Side-chain choices in a minibinder for a cyanobacterial RecB-like nuclease

The target is a putative RecB-like nuclease of the TM0106 family from Cyanophyceae, possibly a single domain of it. Its site combines helices with an exposed loop, and the binder is a 66-residue miniprotein.

Target sequence: MELYFDIEAEPERNLDYLLGVVVVDHGQKTEKFYGFMAKDPEEEGLIWQEFVQLIQTYPNAPIYHFSEYERETIKRLGKLYGTPPKVREKILEQCFDLHHYVVNHVICPVESYSLKSLASWLGFQWRDAQASGDQSVCWYDNWLTTGDRQFLELILRYNEDDCRATWILKDWLTKFFAARLN

Starting binder: NKWGEDGNYELVLIGEVIIPRKDYKKKKRELHKKAMEYDGRPIVFVPPIDKKKIWLIIIVYEERKQ

Folding the sequences together gives this model.
Amino acid sequence: MELYFDIEAEPERNLDYLLGVVVVDHGQKTEKFYGFMAKDPEEEGLIWQEFVQLIQTYPNAPIYHFSEYERETIKRLGKLYGTPPKVREKILEQCFDLHHYVVNHVICPVESYSLKSLASWLGFQWRDAQASGDQSVCWYDNWLTTGDRQFLELILRYNEDDCRATWILKDWLTKFFAARLN
Amino acid sequence: NKWGEDGNYELVLIGEVIIPRKDYKKKKRELHKKAMEYDGRPIVFVPPIDKKKIWLIIIVYEERKQ
């Protein structure tokens, strides 16, 4: 059982509007994406609670993510929305930052140690090749101004693809460690 | 996936060196440059083994042997 976590945020609104998780069950050979989207900025507390509830069903699963932002956000939202300290600390103990790991422990033949560069080098392809964090913020603003649900779908696709790119990187690192042990 | 189990390449350990931790950043830049020049094949793993020293384990993709 493994979880792959990615956040979409808009700094100017001080808002984390999407908490996305891909849950991988190796025993059942299944995976599922959960996209907790704040369709209204006032829903951040609600999606935070939904995220916490999901993680609590998998208390022994590692939570892989790609940057310090995910850990920082867990700390900030947990305090803001009154999550018990033991619950917050348990979630943080499950976290593993793959970006910190590759920057400190692996030298790869890539132009940068971004998720896009690393996962693309490993053969991963985002469904929307032009998507980015900045594009996601633009889609969120367009959603708020127009009410067009197509922008929400674009954000969810991008976020799920980031989670799956993180999974590809983690899977590759596992095989890299196996080669080291031989 | 070109570099996965289904591909024509496997990871092979080709070298190890231990350097002072203070030299890591410079050595990392040098090895990264060589990796880019070598068609992206060389990969270096740096396990945390010591407060004062870094163990550089050089692993590359090589074509699978018959």

The target's loop includes Ile107 and Pro109, and its helices present His105, Trp121, Trp172, Phe176 and Phe177. Below, residues numbered above 100 belong to the target and all others to the binder. Every structure and change in binding here is computed, not measured.

1. Q: What does G15K/I59T do to the starting design? Gly15, in the first strand, has no steady target contact; Ile59, in the third, rests against the target's Phe176 and Arg180. A: It is predicted to strengthen binding and becomes the best design so far. Neither new side chain holds a steady contact, but the binder's Lys2 gains a backbone hydrogen bond with Leu122. The benefit may be indirect, and neither substitution can be credited alone.

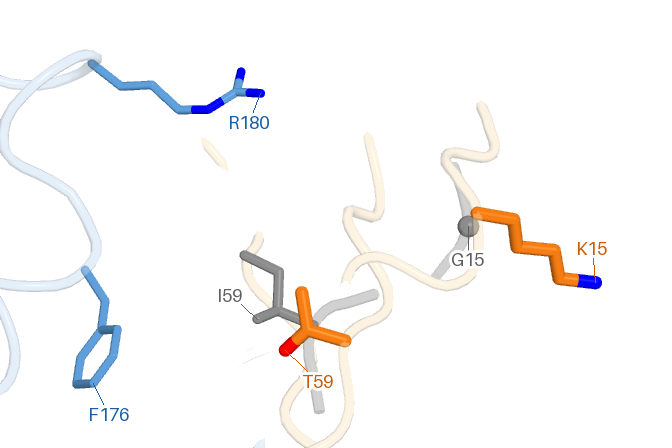
G15K/I59T with target Phe176 and Arg180, showing old side chains in gray, new ones in orange and target residues in blue. In every panel, a dashed line is a polar contact in that particular model; a bond that most other predictions lack is treated as absent in the text.

2. Q: Tyr61, in the third strand, hydrogen-bonds to the target's Trp172. How does Y61M fare? A: The variant is predicted to weaken binding and has no reliable modelled placement. Methionine lacks tyrosine's hydroxyl, so losing that bond is a plausible cause.

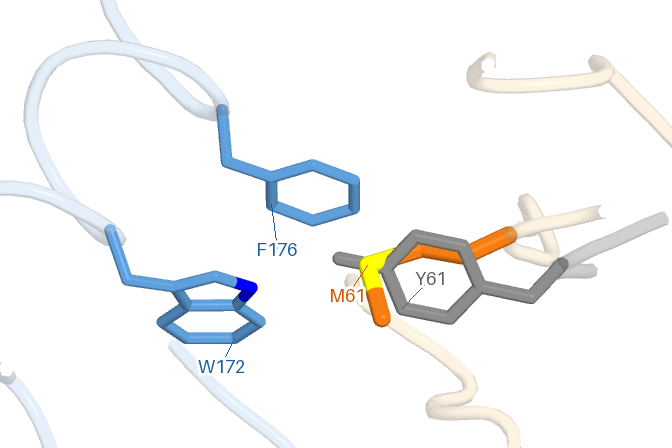
Y61M beside target Trp172 and Phe176.

3. Q: What about M36N, where the helix's methionine lies against the target's Pro109 and Val110? A: Predicted binding weakens sharply, and the binder's position becomes uncertain. Short, polar asparagine probably cannot cover this nonpolar stretch of loop.

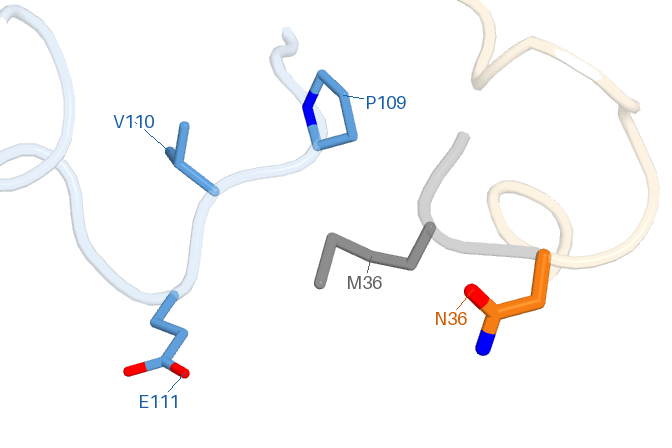
M36N with target Pro109, Val110 and Glu111.

4. Q: What follows from K2R/K28I/W55F? Lys2 bonds backbone to backbone with the target's Leu122, the helix's Lys28 hydrogen-bonds to Val103's backbone and touches Ile107, and Trp55 grazes Arg180. A: Together they are predicted to weaken binding greatly. No dependable complex emerges, leaving the responsible substitution unknown.

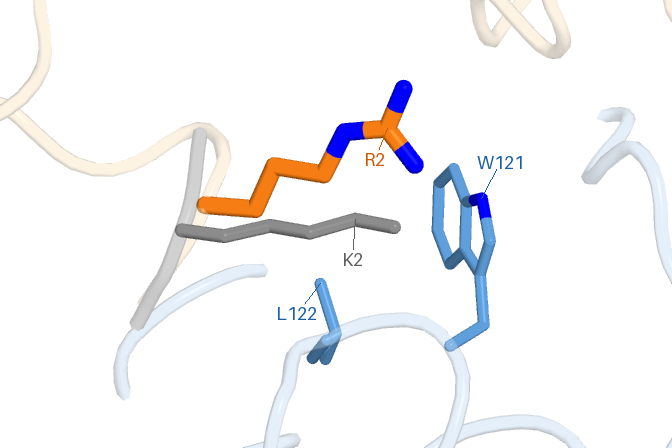
K2R near target Trp121 and Leu122.

5. Q: Y24N/K28H changes the same lysine and a helix tyrosine that brushes the target's Asn104 and Ile107. What happens? A: Binding is predicted to weaken considerably, with no clear docking arrangement. Histidine may lose lysine's bond without adding enough nonpolar surface, though Asn24 could also be responsible.

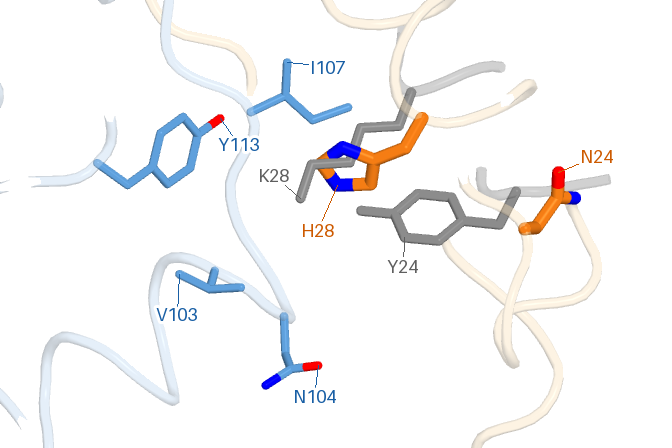
Y24N/K28H with target Val103, Asn104, Ile107 and Tyr113.

6. Q: How does K2E/V46A compare? Lys2 pairs with the target's Leu122, while Val46, in the second strand, leans on His105 and bonds to it through the backbone. A: The prediction is much weaker binding and an unresolved fit. Alanine offers less packing and favors strands less than valine, but the charge reversal at position 2 may contribute.

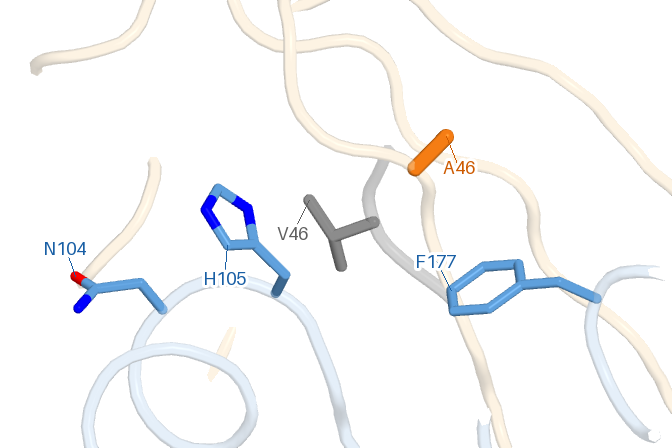
V46A with target Asn104, His105 and Phe177.

7. Q: K2I/K28F/A35W replaces both of those lysines and a helix alanine that sits against the target's Pro109. What results? A: This variant is predicted to weaken binding severely and cannot be placed with confidence. Tryptophan may crowd Pro109, so the result says little about Phe28 alone.

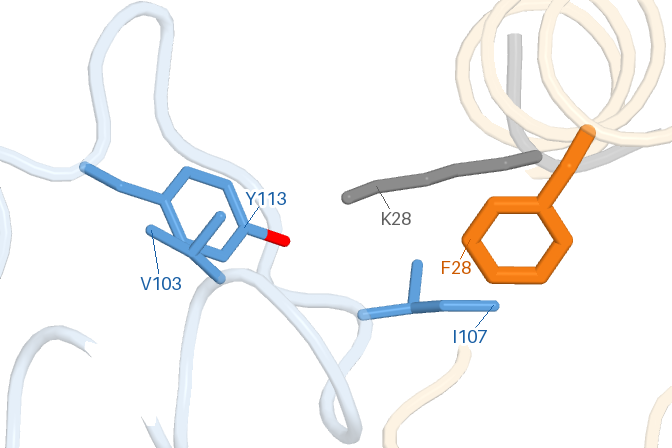
K28F with target Val103, Ile107 and Tyr113.

8. Q: What is the effect of Y24F/I43T/I57V? Tyr24 only skims the target, the second strand's Ile43 nestles against Pro109, Trp121 and Trp172, and Ile57 meets Arg180. A: A large weakening is predicted, without a trustworthy model of the complex. A polar threonine among nonpolar rings is a likely cost, though it is not tested alone.

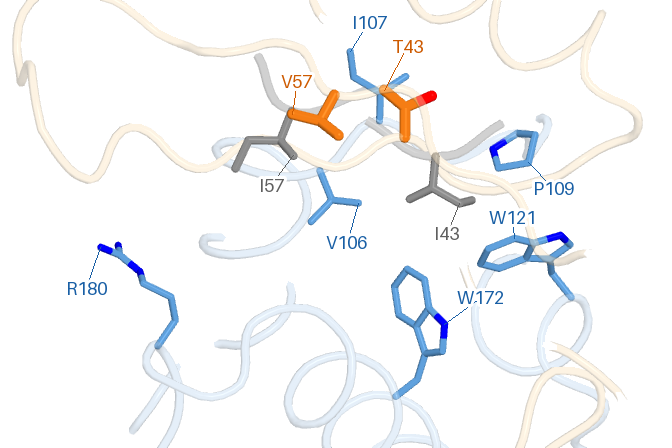
I43T/I57V with target Pro109, Trp121, Trp172 and Arg180.

9. Q: What does V46L do by itself, at the valine paired with the target's His105? A: It is predicted to weaken binding greatly, leaving the docking uncertain. Leucine, like alanine, lacks valine's branch next to the backbone, which may help hold this strand in shape.

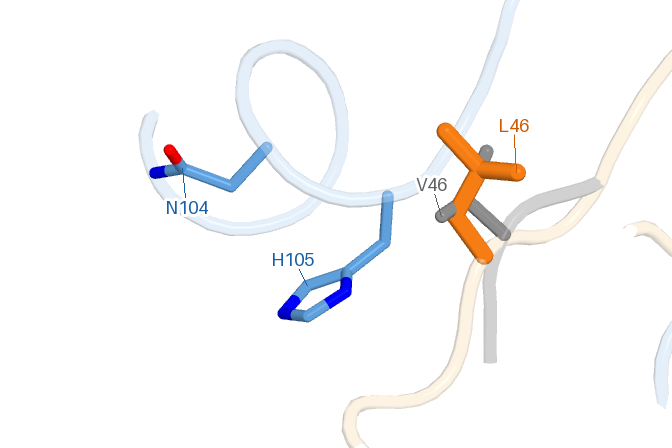
V46L beside target Asn104 and His105.

10. Q: How does Y61H fare in place of the tyrosine bonded to the target's Trp172? A: Predicted binding weakens. His61 touches Trp121 instead, and the binder's Lys28 loses its bond to Val103. As with methionine, the likely shortfall is tyrosine's far-reaching hydroxyl.

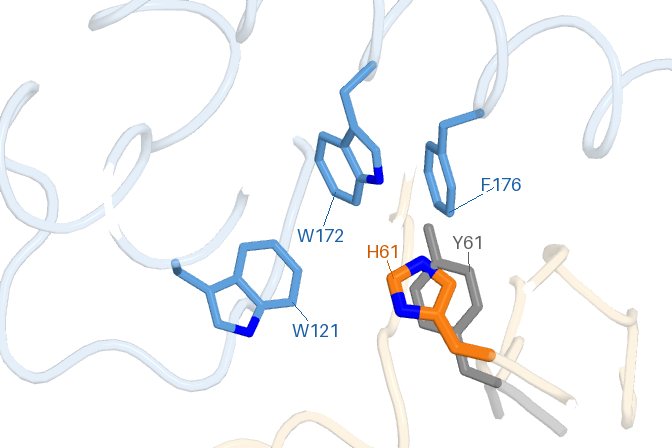
Y61H with target Trp121, Trp172 and Phe176.

11. Q: What about A35M/F45A? Ala35 meets the target's Pro109, and the second strand's Phe45 sits among Val106, Trp172, Phe176 and Phe177. A: The pair is predicted to weaken binding markedly, and no convincing placement remains. Alanine probably leaves the aromatic patch unfilled, while methionine may crowd Pro109.

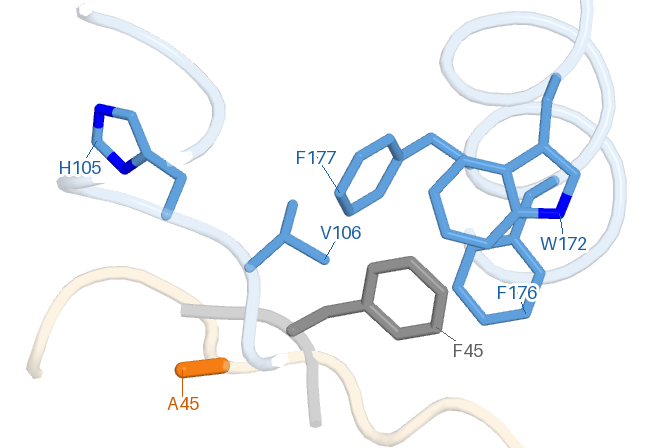
F45A with target Val106, Trp172, Phe176 and Phe177.

12. Q: What does K28W do, replacing the lysine that bonds to the target's Val103 and touches Ile107? A: It is predicted to strengthen binding greatly and becomes the best design so far. Trp28 gives up the bond but spans Ile107 and Tyr113, and its broad ring probably buries more surface. Elsewhere, the binder's Gly40 gains a backbone bond to Trp121, while His32 loses its bond to Cys108.

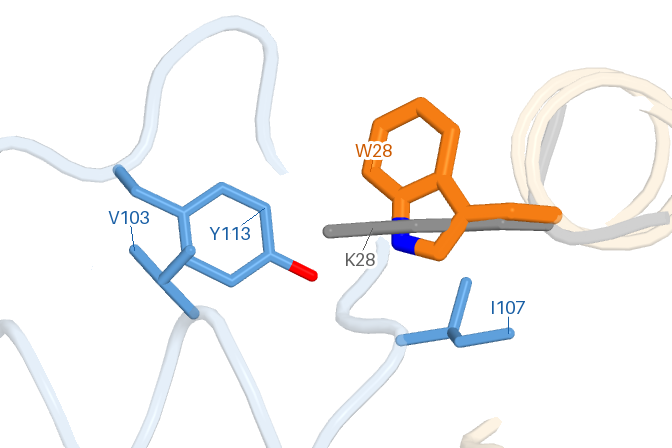
K28W with target Val103, Ile107 and Tyr113.

13. Q: Pro42, in the second strand, makes only glancing contact with the target's Ile107 and Pro109. What does P42M do? A: Much weaker binding is predicted. Met42 merely grazes Pro109, and the binder's first three residues lose contacts with Trp121 and Leu122. The local contacts do not explain that distant loss.

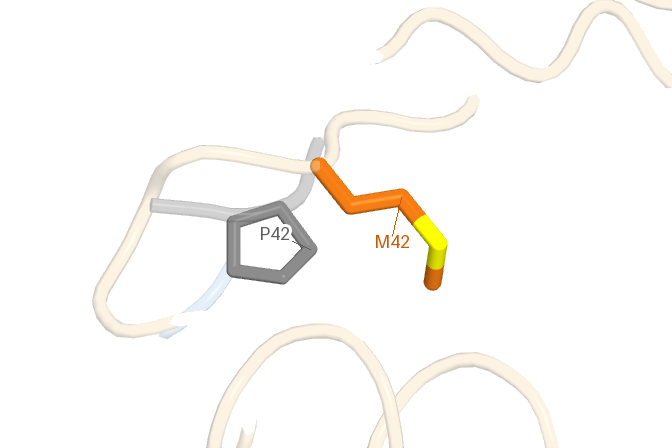
Close-up of P42M, with no target residue near enough to draw.

14. Q: How does W3R/V44W fare? Trp3 lies on the target's Trp121 and Leu122 and bonds to Trp121's backbone; Val44, in the second strand, pairs with and rests on Ile107. A: It is predicted to weaken binding substantially. Arg3 keeps similar contacts, but the binder shifts and Trp44 lands among Val106, Trp172, Leu173, Phe176 and Phe177. Losing the strand pairing with Ile107 may outweigh this new packing.

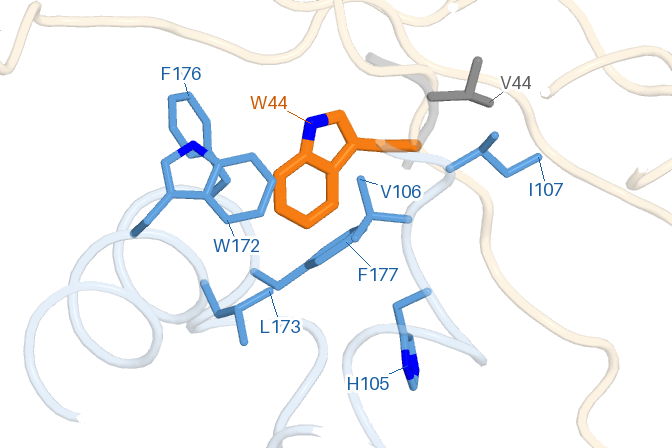
V44W with target Val106, Ile107, Trp172, Phe176 and Phe177.

15. Q: What comes of P42M/F45M/P47K, all in the second strand? Pro42 skims the target's loop, Phe45 contacts Trp172, Phe176 and Phe177, and Pro47 brushes His105 and Phe177. A: The variant is predicted to strengthen binding greatly and is the new best design so far. Met45 retains Phe176 and Phe177, Lys47 rests on Phe177, and Met42 remains peripheral. The binder's Leu11 and Leu13 also reach Leu181 and Asn182, respectively. Since P42M alone fares poorly, the gain probably depends on the other substitutions, perhaps through a more adaptable strand.

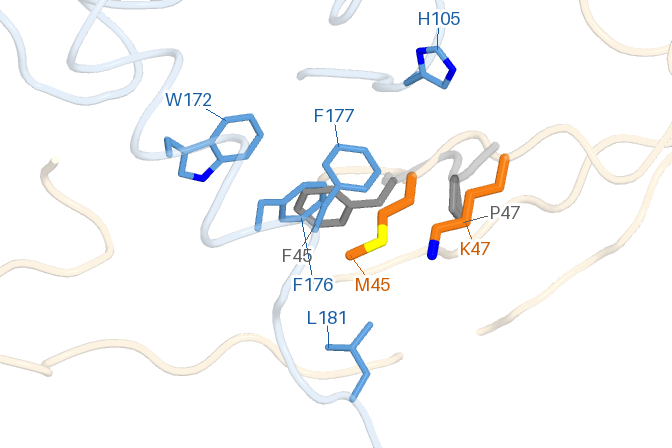
F45M/P47K with target His105, Trp172, Phe176, Phe177 and Leu181.

16. Q: What does W28K/G40V/I43L do? Trp28 covers the target's Ile107 and Tyr113, the loop residue Gly40 bonds to Trp121, and Ile43 meets Trp121, Trp172 and Phe176. A: Binding is predicted to weaken sharply. Lys28 regains Val103 but loses Tyr113, Val40 lacks the Trp121 bond, and Leu43 trades Trp172 for Cys108. Undoing K28W probably costs something, though any of the three could contribute.

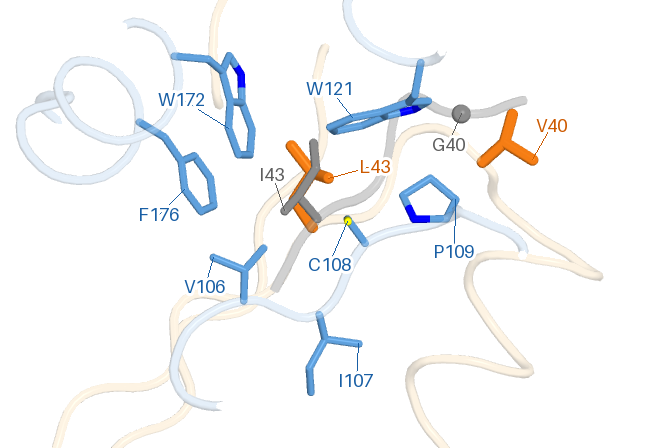
G40V/I43L with target Cys108, Pro109, Trp121, Trp172 and Phe176.

The best design overall is variant 15, which carries G15K/K28W/P42M/F45M/P47K/I59T. It has a confidently modelled interface and is predicted to bind far more strongly than the start.

Final binder: NKWGEDGNYELVLIKEVIIPRKDYKKKWRELHKKAMEYDGRMIVMVKPIDKKKIWLIITVYEERKQ

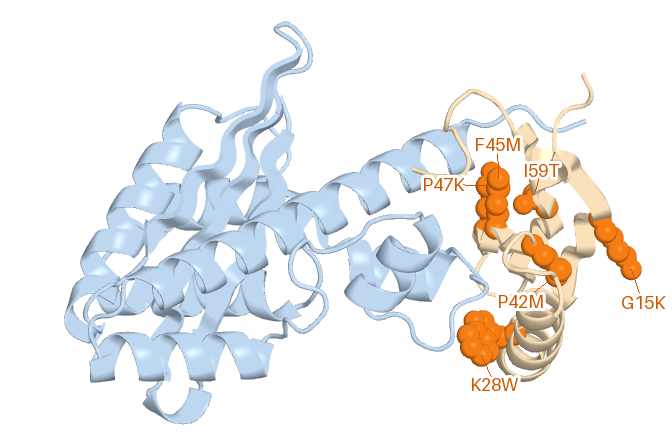
The whole final complex, with the target pale blue, the binder pale orange and side chains that differ from the start as orange spheres.

For this target, the predictions favor a binder strand that pairs with Ile107 and His105 through valines at positions 44 and 46. Beside them, Ile43 and a sizeable nonpolar residue at 45, methionine in the best design, cover the target's aromatic patch, with Lys47 against Phe177. The binder's helix does best with tryptophan at 28 across Ile107 and Tyr113, and methionine at 36 over Pro109 and Val110. Tyrosine is preferred at 61 for its bond to Trp172, while the N-terminus and Gly40 hold the region around Trp121.

Single substitutions argue against asparagine at 36, leucine at 46, methionine or histidine at 61, and P42M unaccompanied. With less certainty, since they come only in combinations, the predictions also disfavor bulk at 35 or 44, threonine at 43 and alanine at 45 or 46.